Fitting a minibinder to the charged surface of NudE

How can a small protein grip a surface where exposed hydrophobic side chains sit among arginines and clusters of acids? Covering the greasy groups is favorable, but taking water away from a charge is costly unless a partner replaces it. That was the problem posed to a 69-residue minibinder by this site on NudE, the ADP compounds hydrolase of Escherichia coli.

The target sequence: MSKSLQKPTILNVETVARSRLFTVESVDLEFSNGVRRVYERMRPTNREAVMIVPIVDDHLILIREYAVGTESYELGFSKGLIDPGESVYEAANRELKEEVGFGANDLTFLKKLSMAPSYFSSKMNIVVAQDLYPESLEGDEPEPLPQVRWPLAHMMDLLEDPDFNEARNVSALFLVREWLKGQGRV

The starting binder: MTDEEMIDRIFDILKRFGEAEIMQGKYIDPDDPNFDEELRKRLERLRRSAEGEEYELAEEALEALDARQ

In silico complex, binder last:
């Protein structure tokens, strides 16, 4: 049985640009066939993120948040980084309290996604939150995050909303829809 | 260590704890009068959850922040 893929050897890694928030690396690679190339990437991290899809009273809870990259308010699900030592579920509940003002007694992991693996190592853990209870934690957002409740019966109509565009939000919507169908709930 | 060097070190440590997403929209201008307070809140949160090397880095960043005052 032939070996189909071998990872290239990293020959050198060098920082080629930095700002306060970004570090860009140059990576010298030698592929298994001897071909050498230079790639660039954002400096990788082992830190992962969580995206929380809250469900209450047959509605999704979404938020509106400014995205400086598109200079627009995006409609989407709450998300944040997993702190050191936190489980995915602990991070999901903490972020939900910070951004939405609820904790959840029922947290279900659906899938881990990559975002832009050719140059960005970030992974996003999609978690459904149910059985919500009021509990707020202080967040660090510069302005309030308006909440939008969206009925599950019409959840796929989000694909027609001009503010619902981000690939991870769209992926989460489909993952949750399929999960709910498996339960006979949509 | 100059004030600028302390700030640069603190941000180098913060980048270790998270990439651009953690700091987007949450970065306060170092000239903002609330800069030290908001940065301290973030670092203290990270320290509470951190262990081992990550804890030591969070402590280093907090010590650098304290030295600015």
């Amino acid at each position: 049985m032939s070996k189909s893929l071998q990872k290239p050897t990293i020959l050198n890694v060098e920082t080629v640009a930095r700002s306060r928030l970004f570090t860009v690396e140059s990576v010298d690679l030698e592929f298994s066939n001897g071909v050498r190339r230079v790639y660039e990437r954002m400096r990788p991290t082992n830190r992962e993120a969580v995206m929380i899809v809250p469900i209450v009273d047959d509605h999704l809870i979404l938020i509106r948040e400014y995205a400086v990259g598109t200079e627009s308010y995006e409609l989407g699900f709450s998300k944040g980084l997993i702190d050191p030592g936190e489980s995915v579920y602990e991070a999901a509940n903490r972020e939900l309290k910070e951004e939405v003002g609820f904790g959840a007694n029922d947290l279900t992991f659906l899938k881990k996604l990559s975002m832009a693996p050719s140059y960005f190592s970030s992974k996003m853990n999609i978690v459904v939150a149910q059985d919500l209870y009021p509990e707020s934690l202080e967040g660090d957002e510069p302005e309030p995050l308006p909440q939008v409740r969206w009925p599950l019966a019409h959840m796929m109509d989000l694909l027609e909303d001009p503010d619902f565009n981000e690939a991870r939000n769209v992926s989460a919507l489909f993952l949750v829809r399929e999960w709910l169908k498996g339960q006979g709930r949509v | 260590m100059t004030d600028e060097e302390m700030i640069d070190r603190i941000f180098d440590i913060l980048k270790r704890f998270g990439e651009a997403e953690i700091m987007q929209g949450k970065y306060i201008d170092p000239d903002d009068p609330n800069f030290d307070e908001e940065l301290r809140k973030r670092l203290e949160r990270l320290r509470r959850s951190a262990e081992g090397e990550e804890y030591e880095l969070a402590e280093e960043a907090l010590e650098a922040l304290d030295a600015r005052q």

All structures, and all verdicts on whether binding rose, fell or held, were computed rather than measured. Each design added swaps to the best binder so far, called the parent.

The first design carried F11W+F17Y+G18Y+E19T. In the binder's first helix, Phe11 had rested on target Arg20, and Phe17 had met target Arg47 and Pro84. In the following loop, Gly18 had grazed the target and Glu19 had touched its Thr45. The swaps appeared to impair predicted binding. No reliable placement emerged, so crowding by the larger rings was only a guess.

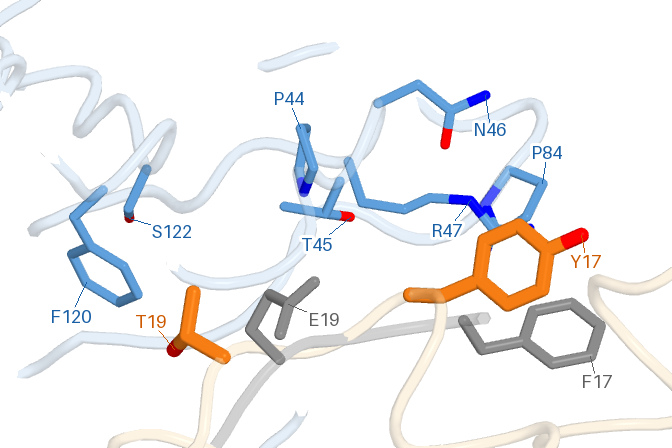
E19T and F17Y near target Thr45, Arg47 and Pro84, with old side chains gray, new ones orange and target residues blue. Dashes in these pictures mark polar contacts in a single prediction; the discussion ignores those that don't recur across predictions.

D12E+E19G+I22P+S49T changed a salt bridge to target Arg18 and side chains lying against target Thr45, Leu81 and Pro84. This set was expected to weaken the complex. The binder's position became uncertain, leaving no contacts to explain why.

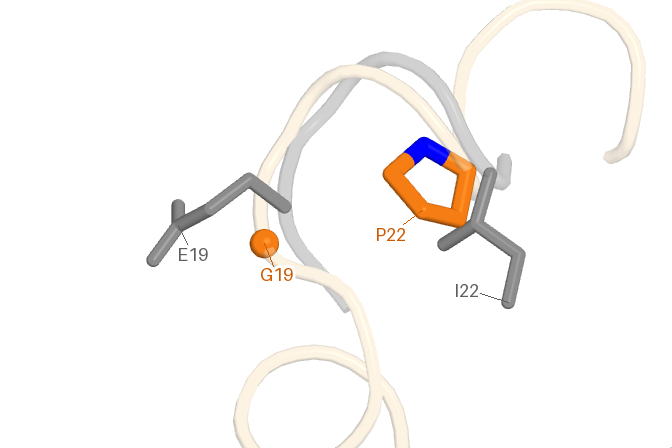
E19G and I22P, with the old binder laid onto the new pose.

In D8Q+E19Q+E21D, the original acids had brushed target Arg20, touched target Thr45 and paired with target Arg168, respectively. The result was probably a weaker binder than the parent, by prediction. The shorter aspartate may have missed Arg168, though the model was too uncertain to tell.

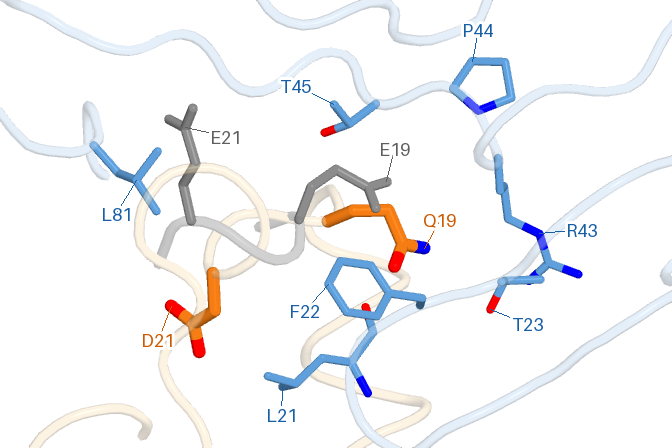
E19Q and E21D near target Leu21, Arg43, Thr45 and Leu81.

F11Y+A20L+G25F+K26Y altered residues that had leaned on target Arg20 and Phe22, skimmed target Pro142 and paired with target Asp140. Carrying these swaps, the binder was predicted to attach less firmly. It found no convincing arrangement; added bulk or the lost charge could have been responsible.

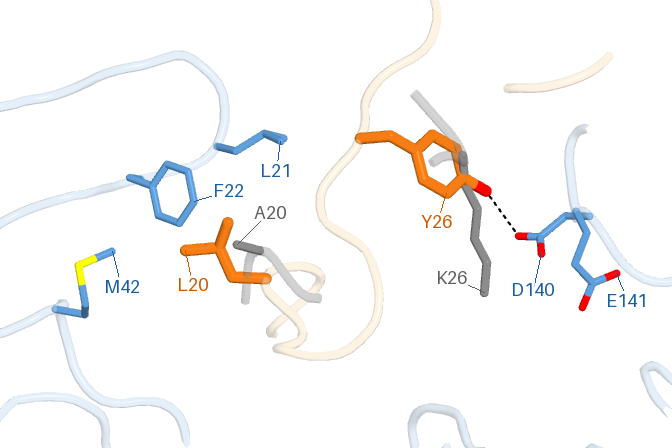
A20L and K26Y near target Leu21, Phe22 and Asp140.

Next came K15Q+F17L+E19G+K26E. Binder Lys15 had hydrogen-bonded to target Ser19 and Thr23, close to the like charges of target Arg18 and Arg43. The others had met target Arg47, Pro84, Thr45 and Asp140. This variant behaved as a compromised binder in the calculation. Its placement was unresolved, but an acid facing Asp140 plausibly brought repulsion.

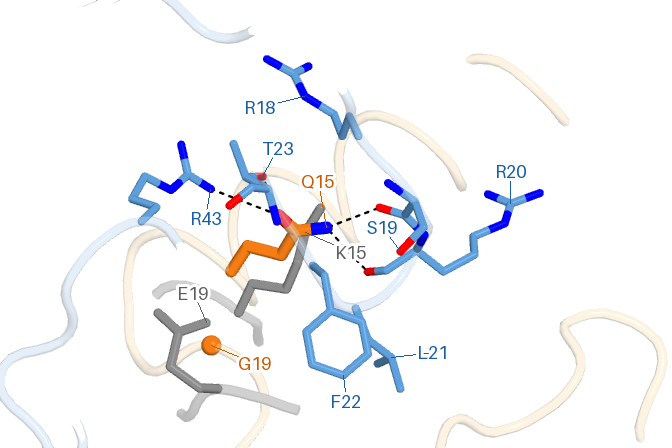
K15Q and E19G near target Arg18, Ser19, Thr23 and Arg43.

E19H+A20P+D36T replaced loop residues touching target Thr45 and Phe22, plus a second-helix acid with no steady partner. It appeared to have little effect on predicted binding. Binder His19 reached target Arg47, Leu81, Phe120 and Ser122, and binder Pro20 also met Phe120, but packing lost elsewhere may have offset this. The starting binder remained the parent.

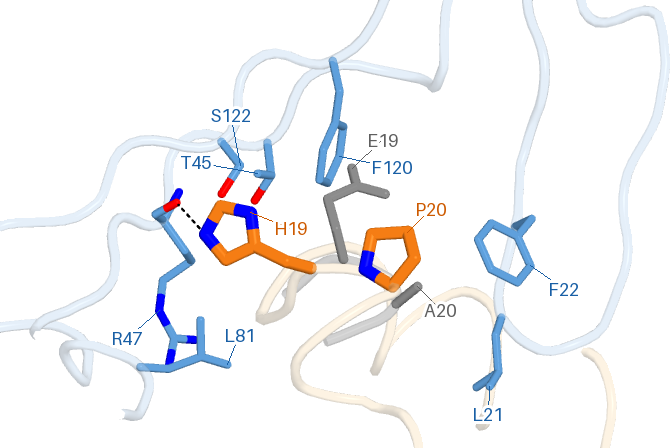
E19H and A20P near target Phe22, Arg47, Leu81 and Phe120.

K15Q+F17L+M23E+Q24K combined the earlier helix swaps, beside target Thr23 and Pro84, with changes in the loop. There, binder Met23 had rested on target Leu21, while Gln24 made only glancing contact. The set was expected to strengthen the complex, and it became the parent.

The binder shifted. Its Gln15 hydrogen-bonded to the backbone of target Ser19, Arg20 and Thr23 without bringing positive charge near the arginines. Binder Glu23 paired with target Arg168, hydrogen-bonded to Ser122 and lay against Phe120. Binder Lys24 formed salt bridges with target Glu65, Glu99 and Glu141 and bonded to the Lys79 backbone. Since K15Q+F17L had also appeared in a losing design, these matched charges were a likely contributor, although no swap was isolated.

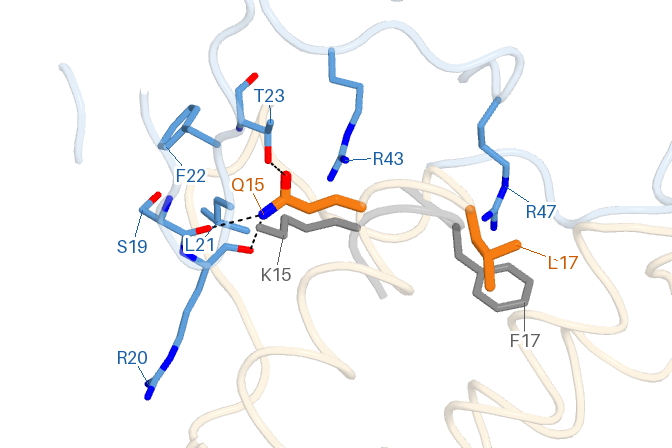
K15Q and F17L near target Ser19, Arg20, Thr23 and Arg47.

Before E21N+I22P+R42K+L46I, binder Ile22 had nestled against target Leu21, Phe22 and Phe120. Binder Glu21 and Arg42 had sat near target Asp140, and binder Leu46 on target Pro84. The prediction was a far weaker binder than the parent. No dependable structure emerged; perhaps this version of the loop could not accommodate proline's restricted backbone.

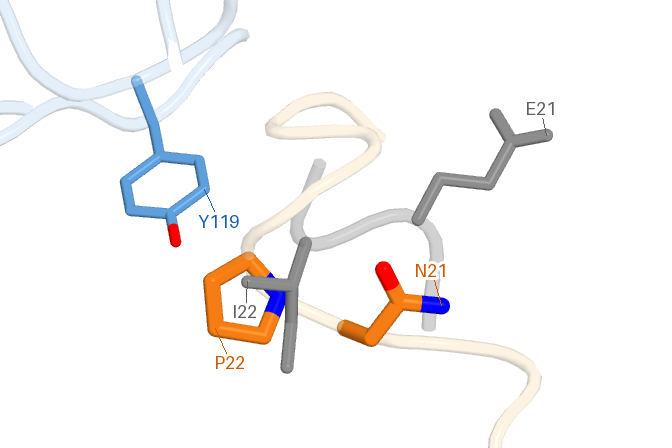
I22P and E21N with target Tyr119, the old binder laid onto the new pose.

E19G+K26Q+I28D+L46I removed salt bridges to target Arg47 and Asp140, and changed an unengaged isoleucine and the leucine on target Pro84. The binder was predicted to attach about as firmly as before. Its Ile46 kept the Pro84 contact, while Gly19 and Gln26 scarcely reached the target. Those bridges may have been worth little, or were compensated elsewhere.

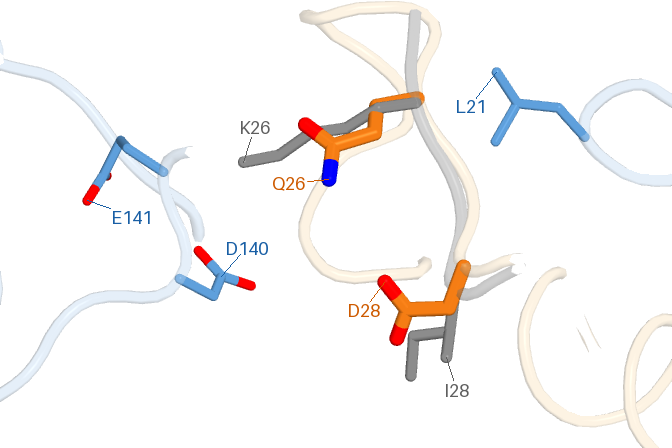
K26Q and I28D near target Leu21, Asp140 and Glu141.

Q15N+R16H+K24Q+K26Y changed the glutamine bonded to the target's backbone, the arginine against target Arg43, and the lysines paired with target acids. The variant behaved as a poorer binder in the model. The shorter Asn15 lost the bonds to target Ser19 and Thr23, and neutral Gln24 lost the salt bridges. Either could have outweighed the hydrogen bonds from binder Tyr26 to target Asp140.

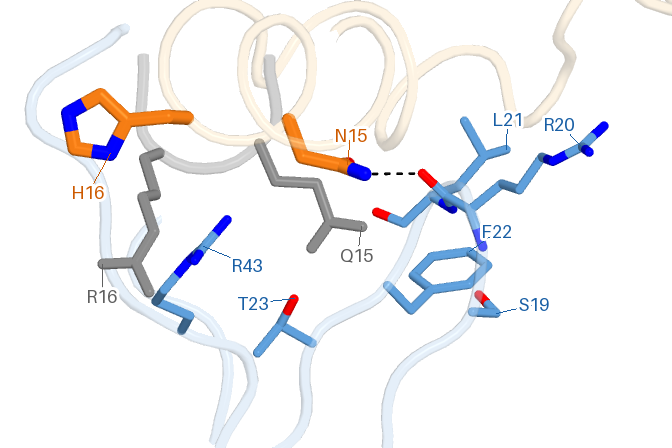
Q15N and R16H near target Ser19, Arg20, Thr23 and Arg43.

With D12E+R16Y+E21D, the outgoing helix residues had engaged target Arg18 and Arg43, and binder Glu21 had faced the like charge of target Asp140. Predicted binding appeared unaffected. Binder Glu12 paired with Arg18 and binder Tyr16 hydrogen-bonded to Arg43, but lost contacts with target Leu21, Arg47 and Phe120 possibly cancelled any relief from repulsion.

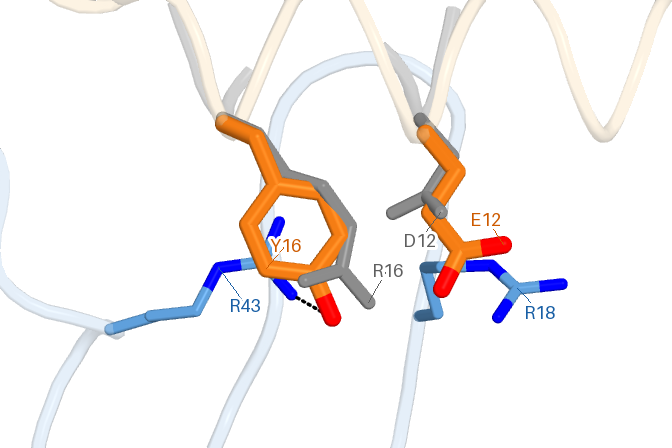
D12E and R16Y beside target Arg18 and Arg43.

A20V+E21N+R42K replaced an alanine that hardly reached target Leu21 and Leu81, along with residues near target Asp140. It was expected to leave the complex essentially unchanged, and the parent stayed. Binder Val20 now met Leu21 and binder Asn21 met Leu81, but neighboring loop residues gave up packing, perhaps an even trade.

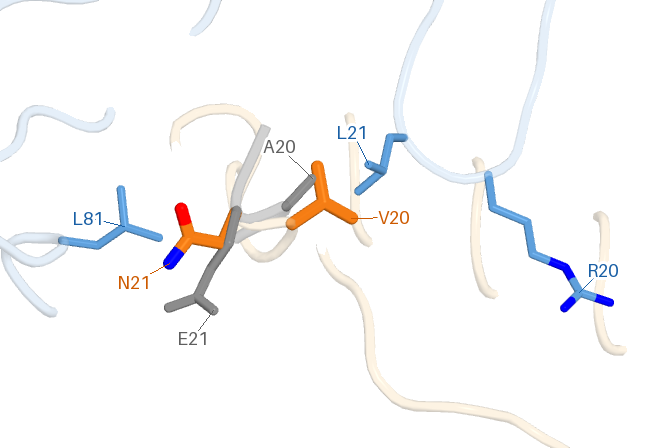
E21N and A20V near target Arg20, Leu21 and Leu81.

A20V+E21N+E38M+L46I repeated those loop swaps, adding changes to the binder's unengaged Glu38 and its leucine on target Pro84. This was probably a slightly stronger binder, as computed, and it became the parent. The same Leu21 and Leu81 contacts formed, and binder Ile46 stayed on Pro84. Better preservation of neighboring packing may have made the small difference.

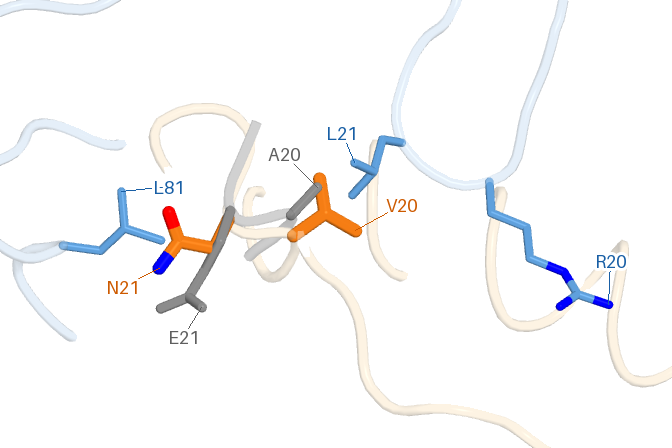
E21N and A20V with target Arg20, Leu21 and Leu81.

Ahead of I22P+L39T+R42K, binder Ile22 had lain against target Phe22 and Phe120, binder Leu39 had no steady partner, and binder Arg42 had grazed target Asp140. The binder was predicted to attach slightly more firmly, and the swaps were kept. Its Pro22 touched both rings plus target Met42, while its Lys42 paired with Asp140; either might have helped. Both swaps had belonged to a far weaker design that lacked binder Val20, Met38 and Thr39, suggesting that context mattered.

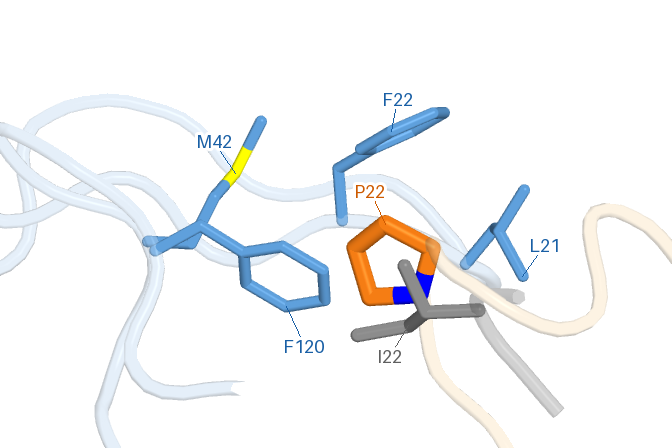
I22P among target Leu21, Phe22, Met42 and Phe120.

L17F+E19P+I46L changed a leucine skimming target Thr45 and Arg47, an acid paired with Arg47, and the isoleucine on target Pro84. It appeared to impair modelled binding. Binder Phe17 regained Pro84, but the binder's Leu46 and Pro19 made little contact, and its Glu23 lost the bond to target Ser122. Another proline may have distorted the loop.

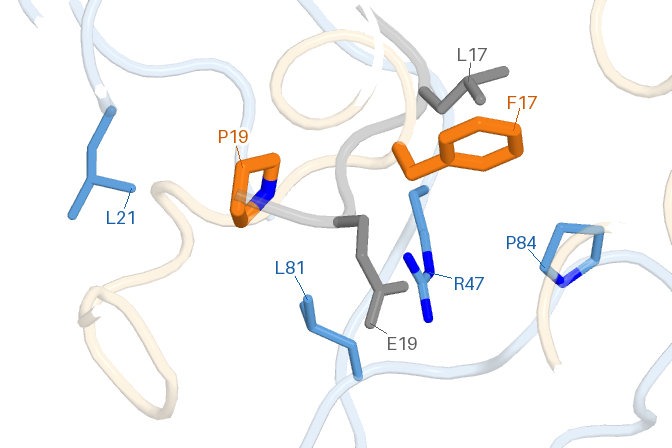
L17F and E19P near target Leu21, Arg47, Leu81 and Pro84.

Before D12E+R16V+E19G+E54D, binder Asp12 had paired with target Arg18 and Arg43, and binder Arg16 had pressed against the like-charged Arg43. Binder Glu19 had bridged to target Arg47 while near target Asp83, and Glu54, in the binder's third helix, had no steady contact. The variant behaved as a greatly improved binder in the prediction and became the parent.

Binder Asp54 took over Arg47 and rested on target Pro84, while the other new residues made little or no contact. Removing like-charge pairs while keeping Arg47 partnered was a plausible explanation. E19G had also appeared in losing and neutral designs, so the credit belonged to the combination.

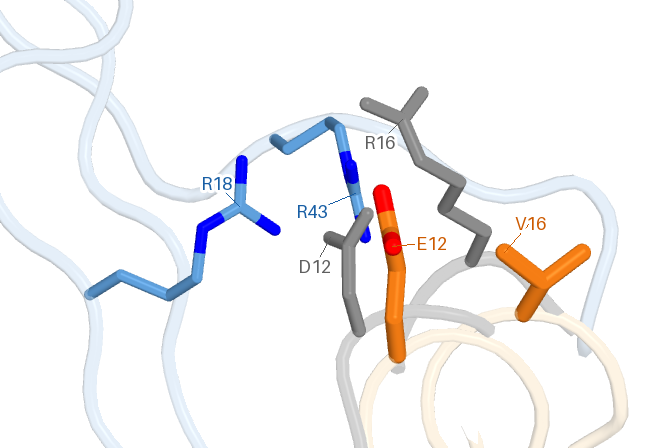
R16V and D12E beside target Arg18 and Arg43.

That design was the best overall, predicted to bind far better than the start, with moderate confidence in its interface. Its sequence: MTDEEMIDRIFEILQVLGGVNPEKGKYIDPDDPNFDEMTRKKLERIRRSAEGEDYELAEEALEALDARQ

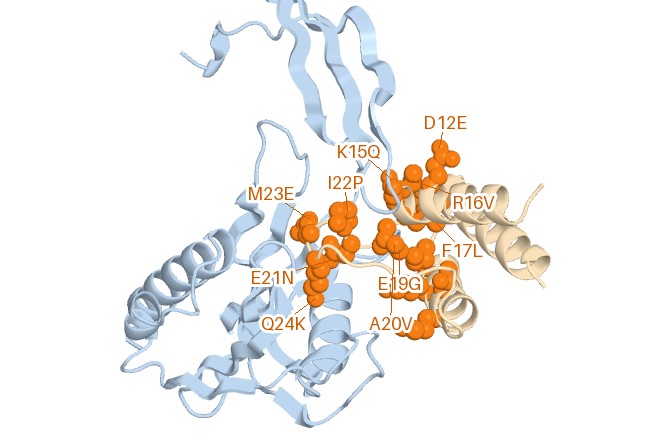
The final complex, with the target pale blue, the binder pale orange and side chains that differ from the start as orange spheres.

The predictions favored a binder that answered each patch of NudE in kind. In the first helix, that meant glutamine at 15 for the target's backbone and Thr23, with Phe11 and Asp8 retained against target Arg20. In the loop, it meant an acid at 23 for target Arg168 and Ser122, and lysine at 24 for target Glu65 and Glu99. The binder's compact Val20, Asn21 and Pro22 covered target Leu21, Leu81 and Phe22, and its Tyr27 lay on target Arg20 and Leu21. Basic residues at binder positions 26, 41, 42 and 45 met further target acids, while binder Leu17, Ile46 and Asp54 gathered around target Pro84, the aspartate also pairing with target Arg47.

The predictions disfavored combinations that shortened residue 15 and neutralized 24, loaded the loop with aromatic rings, or put an acid at 26, and proline was tolerated only in some settings. Since swaps always came in groups, these remained inferences, but matching charges and avoiding like-charge neighbors seemed to count for more than simply adding contacts.